Biochemist: The target is a DUF1871 family protein from Pseudomonadota, possibly just one domain of it, and the site is a patch of helices and loops. The binder is a nanobody.

Target: MNSSTNALEIEVHKILLQEWDPIGIQSIPEAQNEYDSYVLGICKMLGEGLATEKLYEHLRWIESEHMGLDGDEHHTGHVAKKLANLLK

Starting nanobody: QVQLVESGGGLVQAGGSLRLSCAASGILLILFKMAWYRQDPGKQRALVARIGPKGKAEYDDSVKGRFTISRDNAKNTVHLQMNSLKPEDTAVYYCNAYRLATYEDYWGQGTQVTVSS

The two are predicted to dock like this:
Amino acid sequence: MNSSTNALEIEVHKILLQEWDPIGIQSIPEAQNEYDSYVLGICKMLGEGLATEKLYEHLRWIESEHMGLDGDEHHTGHVAKKLANLLK
Amino acid sequence: QVQLVESGGGLVQAGGSLRLSCAASGILLILFKMAWYRQDPGKQRALVARIGPKGKAEYDDSVKGRFTISRDNAKNTVHLQMNSLKPEDTAVYYCNAYRLATYEDYWGQGTQVTVSS
């Protein structure tokens, strides 16, 4: 996956900000790009055909280990499934 | 030009209280988890309390029920209310800001807390 894949990047960005949003920043105009650093990595995972479970584990790791949040396993599972369906 | 400035430390008798404050500038606090760490002489800094951007707090077991961390995003400040202080709480306390999405990590210069028996 490369940086010229704008359609996938746009959809991943939307899901991360509008659906995932573990920090709760989607309504803050100055923070709309806060999750941008995760977009390309997720696009790469999708392009490599990684299973939904790997996407889920990745998001949970970010939430729990990196951000120190308890998170919501069911919600994050839903987000991972939605991301995995983008290339189907 | 990020700055974290701690205040409110000092000398207090066992059983007393202190309120530590951390004033932040150059950052939008809602993007950060904020924490208080302590450092004993010759030891690594250890987590005392942490508070996420949505206000969820977690505490080291030794301070649960005695300390309360809070944040005021509008004033760009974080506080640590320290009640029922014990001599073992004596340490330098540091404010820490960690930007959740980008891994940026900022520290204050610390404030001394001394609890006499």
């Amino acid at each position: 996956m490369n940086s010229s894949t704008n359609a996938l990047e746009i959809e991943v960005h939307k899901i991360l900000l509008q659906e995932w949003d573990p920090i709760g920043i989607q309504s803050i105009p100055e923070a709309q790009n806060e999750y941008d650093s995760y977009v390309l990595g997720i696009c790469k995972m999708l392009g490599e055909g990684l299973a939904t479970e790997k996407l889920y584990e990745h998001l949970r790791w970010i939430e729990s280990e990196h951000m120190g949040l308890d998170g919501d396993e069911h919600h994050t599972g839903h987000v991972a499934k939605k991301l995995a369906n983008l290339l189907k | 030009q990020v700055q974290l400035v701690e205040s409110g430390g000092g000398l207090v008798q066992a059983g007393g209280s202190l309120r530590l404050s951390c004033a932040a500038s150059g950052i939008l606090l809602i993007l950060f988890k904020m924490a208080w760490y302590r450092q004993d002489p010759g030891k690594q800094r250890a987590l005392v309390a942490r508070i996420g951007p949505k206000g969820k707090a977690e505490y080291d077991d030794s301070v649960k029920g005695r300390f309360t961390i809070s944040r005021d995003n509008a004033k760009n400040t974080v506080h640590l209310q320290m009640n029922s202080l014990k001599p073992e709480d004596t340490a330098v306390y540091y404010c820490n800001a960690y930007r959740l999405a980008t891994y940026e990590d900022y520290w204050g210069q610390g404030t001394q807390v001394t609890v006499s028996s």

Structural biologist: Numbering runs sequentially along each chain, without an antibody scheme. The structures and all effects on binding come from computation, not experiment. Each mutant is compared with the parent, meaning the best design so far.

Biochemist: The nanobody's Lys54, in CDR2, only grazes target Pro22, Ile23 and Gly24. Is K54W likely to hurt the interaction?

Structural biologist: Yes, it is predicted to hurt, so Lys54 stays. The mutant has no reliable pose. A rigid indole may be hard to fit beside this target loop, whereas lysine can bend toward solvent.

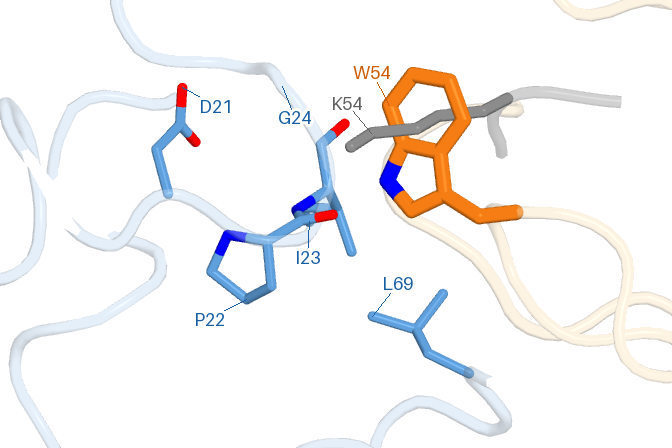
K54W near target Pro22, Ile23 and Gly24, with the old side chain gray, the new one orange and target residues blue. Dashes in these pictures mark polar contacts in a single prediction; some don't hold up in repeat predictions, and the text doesn't count them.

Biochemist: Next door, Pro53 packs against target Ile23. Good or bad for binding: P53W?

Structural biologist: Bad, by prediction, and we keep proline. The mutant can't be placed confidently. Proline offers a compact nonpolar surface and restrains the loop, and tryptophan probably disturbs both features.

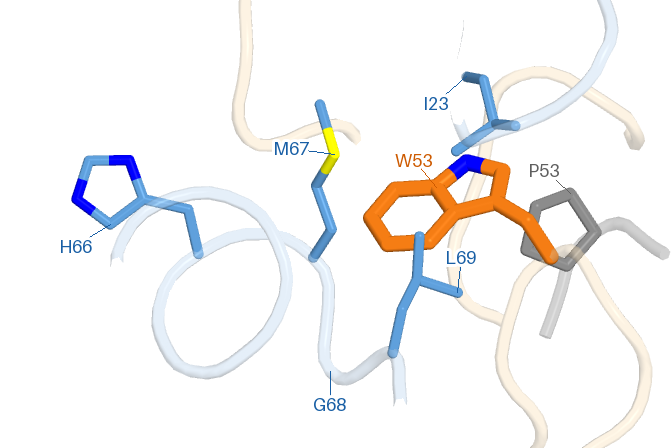
P53W with target Ile23, Met67 and Leu69.

Biochemist: In CDR3, Ala101 rests on target Glu34, and its backbone hydrogen-bonds to target Ser37 and Tyr38. Does A101V push affinity up or down?

Structural biologist: Up, in the prediction, and this mutant becomes the parent. Valine packs on both Glu34 and Tyr38, while its backbone now bonds to target His66 instead. The extra methyl groups plausibly fill space that alanine leaves empty.

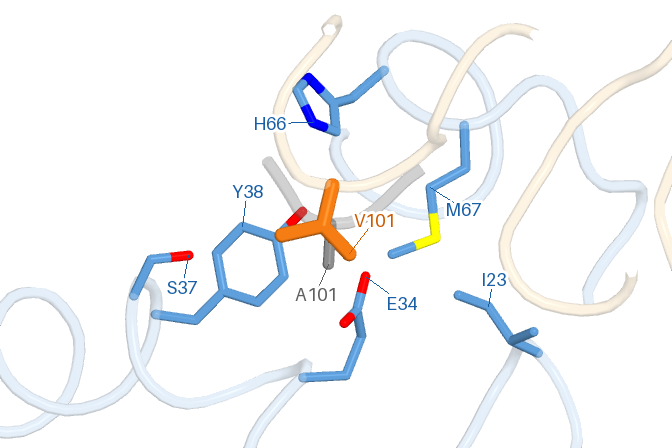
A101V among target Glu34, Ser37, Tyr38 and His66.

Biochemist: Leu31, in CDR1, lies against target Ile25 and Glu34. After L31P, does the nanobody attach better?

Structural biologist: No, it is expected to attach far less well, and the parent stands. No convincing pose emerges. Proline lacks leucine's reach and constrains the backbone, either of which could spoil that packing.

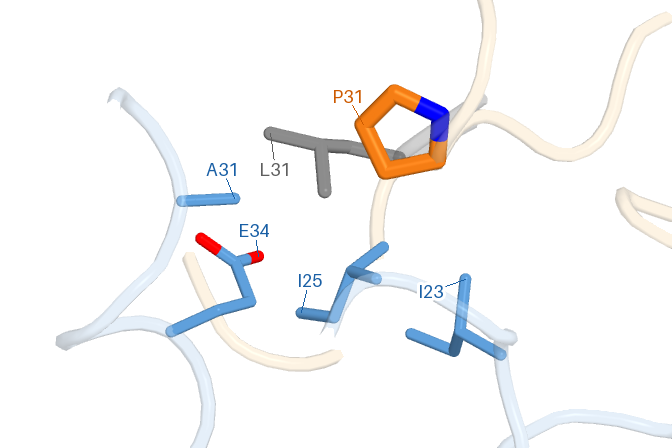
L31P laid onto the parent's pose, near target Ile25 and Glu34.

Biochemist: Glu104, in CDR3, has no consistent contact with the target. Can E104R be regarded as beneficial?

Structural biologist: No, it is computed to be detrimental, so glutamate stays. The binding pose becomes uncertain, and the contacts don't explain why. Reversing the charge might affect the loop's own shape.

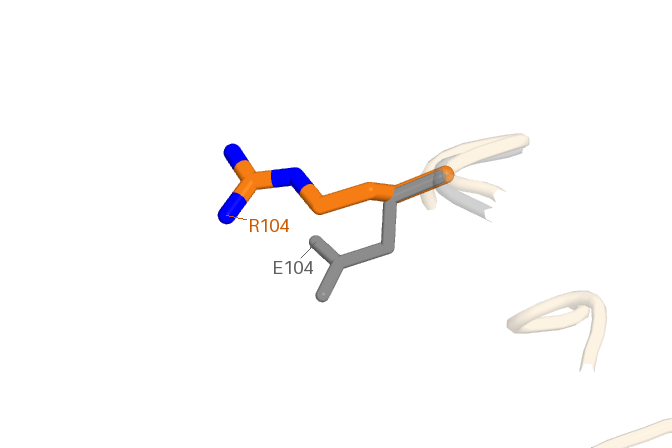
E104R, with no target residue close enough to be drawn.

Biochemist: Our Val101 packs on target Glu34 and Tyr38, with its backbone bonded to target His66. Would V101K harm the interaction?

Structural biologist: Yes, the predicted harm is large, and valine remains. There is no trustworthy pose. Although Glu34 offers an opposite charge, this spot seems to suit a compact nonpolar group better than a long, charged one.

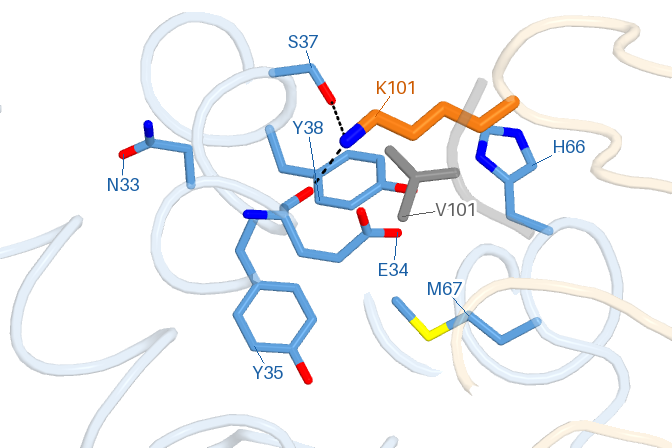
V101K with target Glu34, Tyr38 and His66.

Biochemist: Leu28, in CDR1, just brushes target Ile28 and Glu30. Is L28D good or bad?

Structural biologist: Very bad for modelled binding, so it is dropped. The mutant finds no settled position. Aspartate may be repelled by Glu30 and makes a poor partner for isoleucine, so even a light contact can matter.

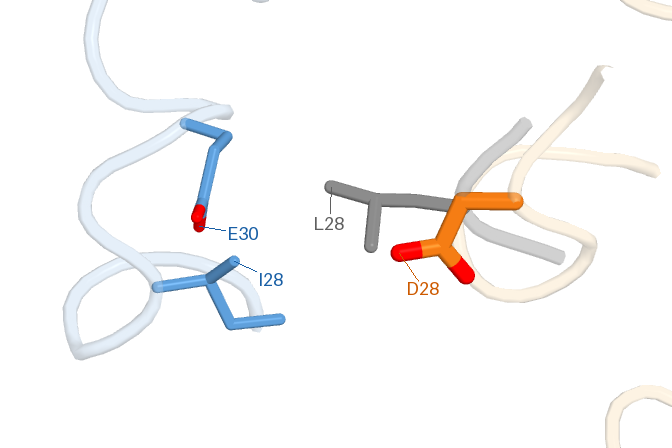
L28D beside target Ile28 and Glu30.

Biochemist: Leu100, in CDR3, sits against target Ile23 and Met67. Which way does L100T move affinity?

Structural biologist: Sharply down, as predicted, and leucine stays. No dependable pose is found. Threonine is shorter and more polar, so it probably can't cover those hydrophobic side chains.

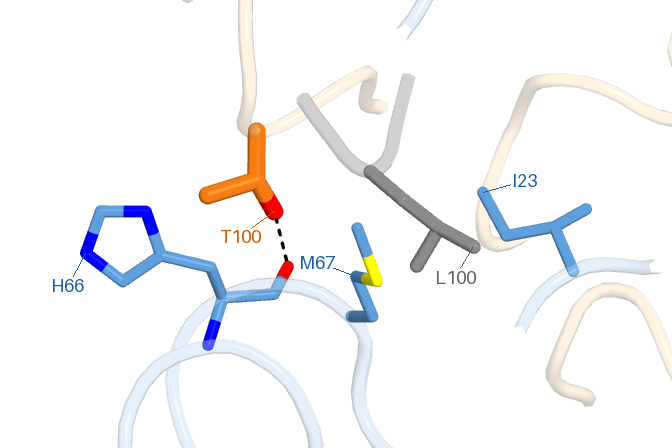
L100T with target Ile23, His66 and Met67.

Biochemist: Arg99, also in CDR3, forms a salt bridge with target Glu34. Does the nanobody hold on better after R99K?

Structural biologist: No, its predicted hold is much weaker, with no clear pose, and we retain arginine. Positive charge alone seems insufficient. Arginine reaches farther, and its flat guanidinium group can engage both oxygens of a carboxylate.

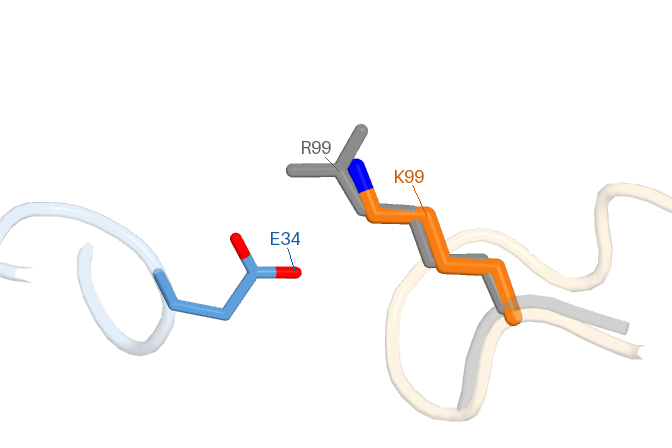
R99K and target Glu34.

Biochemist: Take Leu100 again, on target Ile23 and Met67. Is L100D beneficial?

Structural biologist: No, it is predicted to be highly detrimental, and the parent is unchanged. The mutant can't be positioned reliably. Like threonine, aspartate removes hydrophobic bulk, and burying its charge would likely add a further cost.

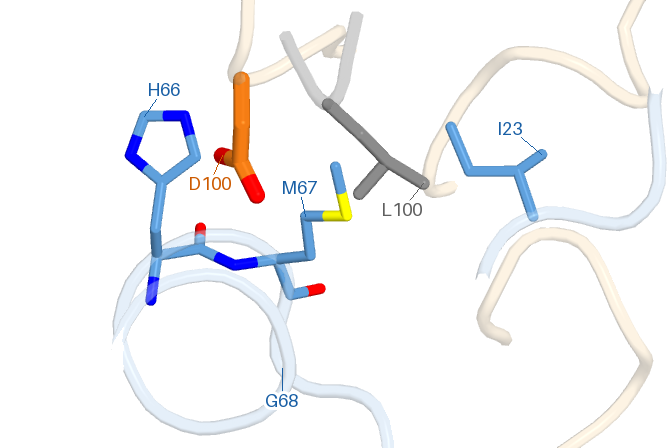
L100D laid onto the parent's pose, near target Ile23 and Met67.

Biochemist: Back at Arg99 and its salt bridge to target Glu34, is R99P likely to hurt?

Structural biologist: Yes, severely, according to the prediction, so it isn't kept. The pose is unresolved. Proline cannot form the salt bridge and may also distort CDR3.

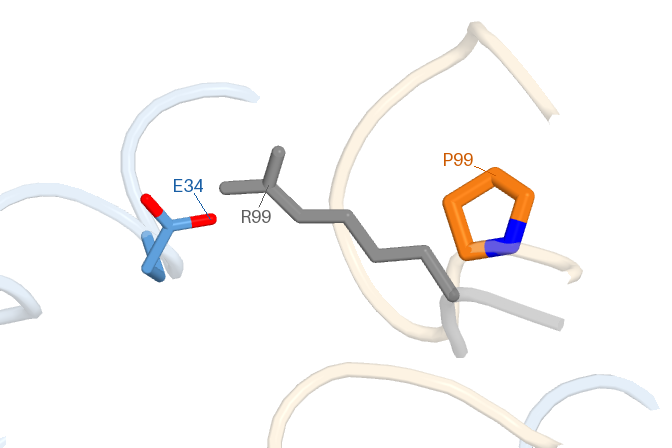
R99P and target Glu34.

Biochemist: Gly52, in CDR2, makes no lasting contact with the target. Good or bad: G52N?

Structural biologist: Very good for predicted binding. The new parent is A101V/G52N. Asparagine packs against target Leu69, so the gain plausibly comes from placing a side chain where there was none. Replacing glycine may also steady the loop.

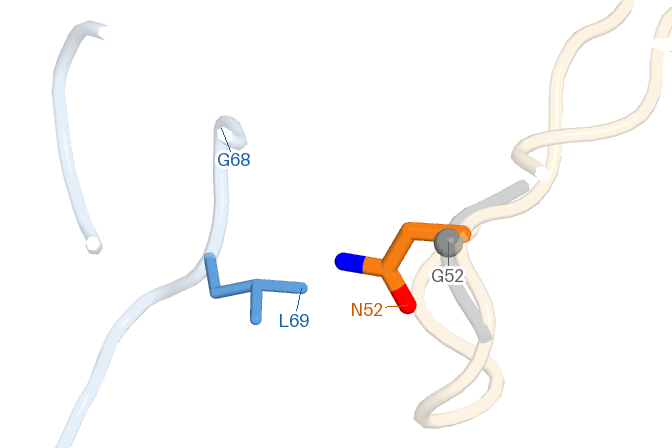
G52N beside target Gly68 and Leu69.

Biochemist: Tyr103, in CDR3, packs on target His66 and hydrogen-bonds to both its backbone and its side chain. Does Y103H raise or lower affinity?

Structural biologist: It raises the computed affinity, and the change joins the parent. Histidine keeps the packing and the bond to the His66 backbone, but loses the side-chain bond. Elsewhere, the nanobody's Lys54 loses the packing it has on target Ile23 in the previous parent. The smaller ring may sit more comfortably, but the contacts don't account for the gain.

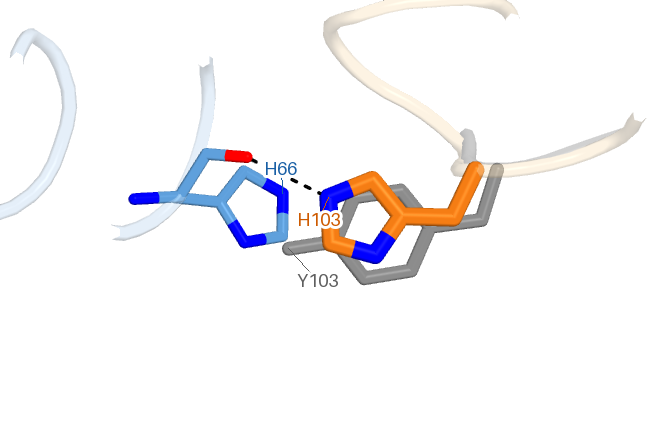
Y103H and target His66.

Biochemist: Our Leu31 still packs on target Ile25 and Glu34. Does L31I make the nanobody attach better?

Structural biologist: No, it is modelled to attach less well, so leucine stays. Isoleucine keeps the Glu34 contact but loses Ile25. It branches closer to the backbone, which suggests that, as with proline, leucine's shape is what's missed.

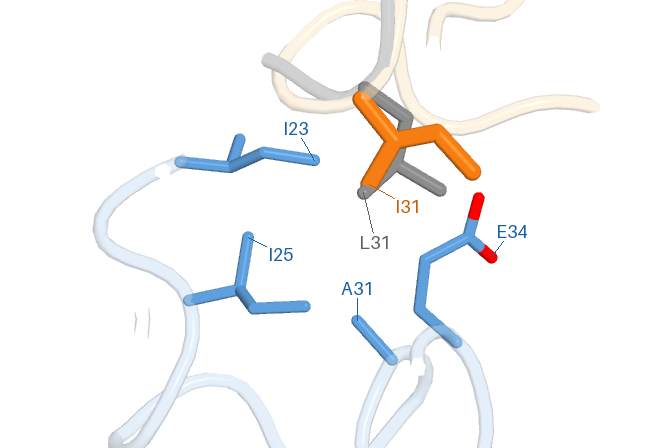
L31I near target Ile25 and Glu34.

Biochemist: Lys33, in CDR1, hydrogen-bonds to the backbone of target His66 in the starting design, but in the parent it only skims target Met67. Would K33D benefit engagement?

Structural biologist: No, a large loss is predicted, and lysine is retained. No credible pose appears. So faint a contact doesn't explain that, though a new negative charge may be unwelcome facing a site that carries several acidic residues.

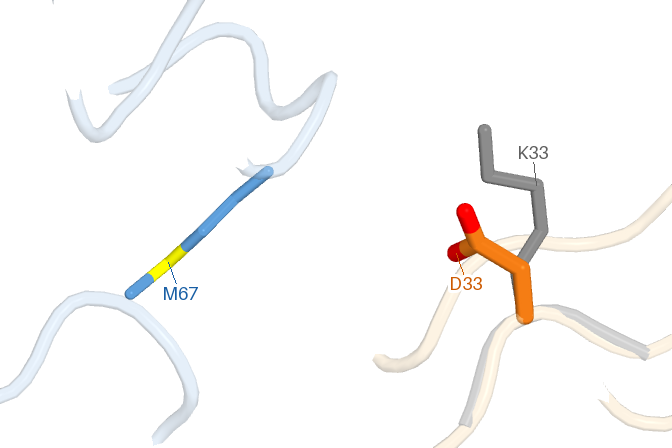
K33D laid onto the parent's pose, near target Met67.

Biochemist: Arg99 still pairs with target Glu34. Is R99N likely to damage the interaction?

Structural biologist: Yes, the expected damage is large, and arginine stays. Again the pose is uncertain. Asparagine can hydrogen-bond, but it is short and neutral. Together with lysine and proline, it suggests that this position needs arginine's charge and geometry together.

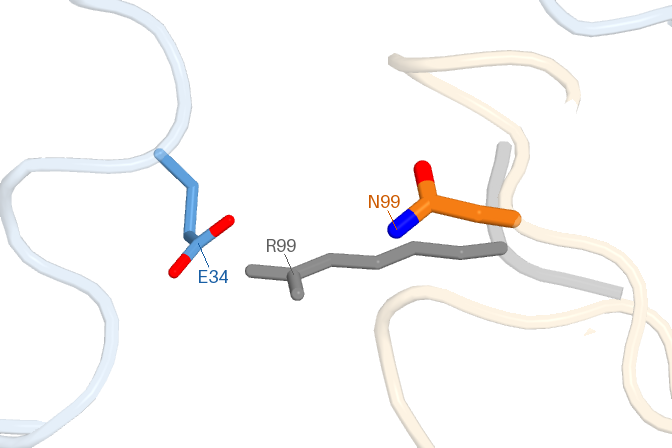
R99N and target Glu34.

Biochemist: Which design comes out best overall?

Structural biologist: G52N/A101V/Y103H, which has a confidently modelled interface and is predicted to bind far better than the starting nanobody.

Final nanobody: QVQLVESGGGLVQAGGSLRLSCAASGILLILFKMAWYRQDPGKQRALVARINPKGKAEYDDSVKGRFTISRDNAKNTVHLQMNSLKPEDTAVYYCNAYRLVTHEDYWGQGTQVTVSS

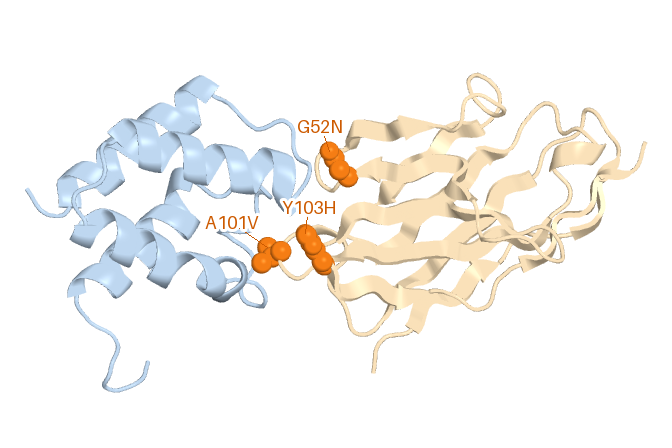
The whole final complex, with the target pale blue, the nanobody pale orange and the side chains that differ from the start as orange spheres.

Biochemist: So what does this target want from a binder?

Structural biologist: The predictions favor hydrophobic packing alongside a precisely placed salt bridge, with much of the interface carried by CDR3. They favor arginine at binder position 99 for target Glu34, and leucine at 100 to cover target Ile23, Met67 and Leu69. Position 101 suits a compact nonpolar valine against target Glu34 and Tyr38, and 103 suits histidine against target His66.

In CDR2, they favor asparagine at 52 to reach target Leu69, and proline at 53 on target Ile23. In CDR1, they favor leucine at 28 by target Glu30, and leucine at 31 across target Ile25 and Glu34. The binder's Ile30 also packs on target Ile25 and Ile28, and its Lys56 forms a salt bridge with target Asp70, though no mutant tests either.

The predictions argue against tryptophan at binder positions 53 and 54, aspartate at 28, 33 and 100, proline at 31 and 99, lysine at 101 and arginine at 104. They also disfavor a small polar threonine at 100 and a neutral asparagine at 99. Even close substitutes, lysine for Arg99 or isoleucine for Leu31, lower predicted binding, so shape appears to matter along with chemical class.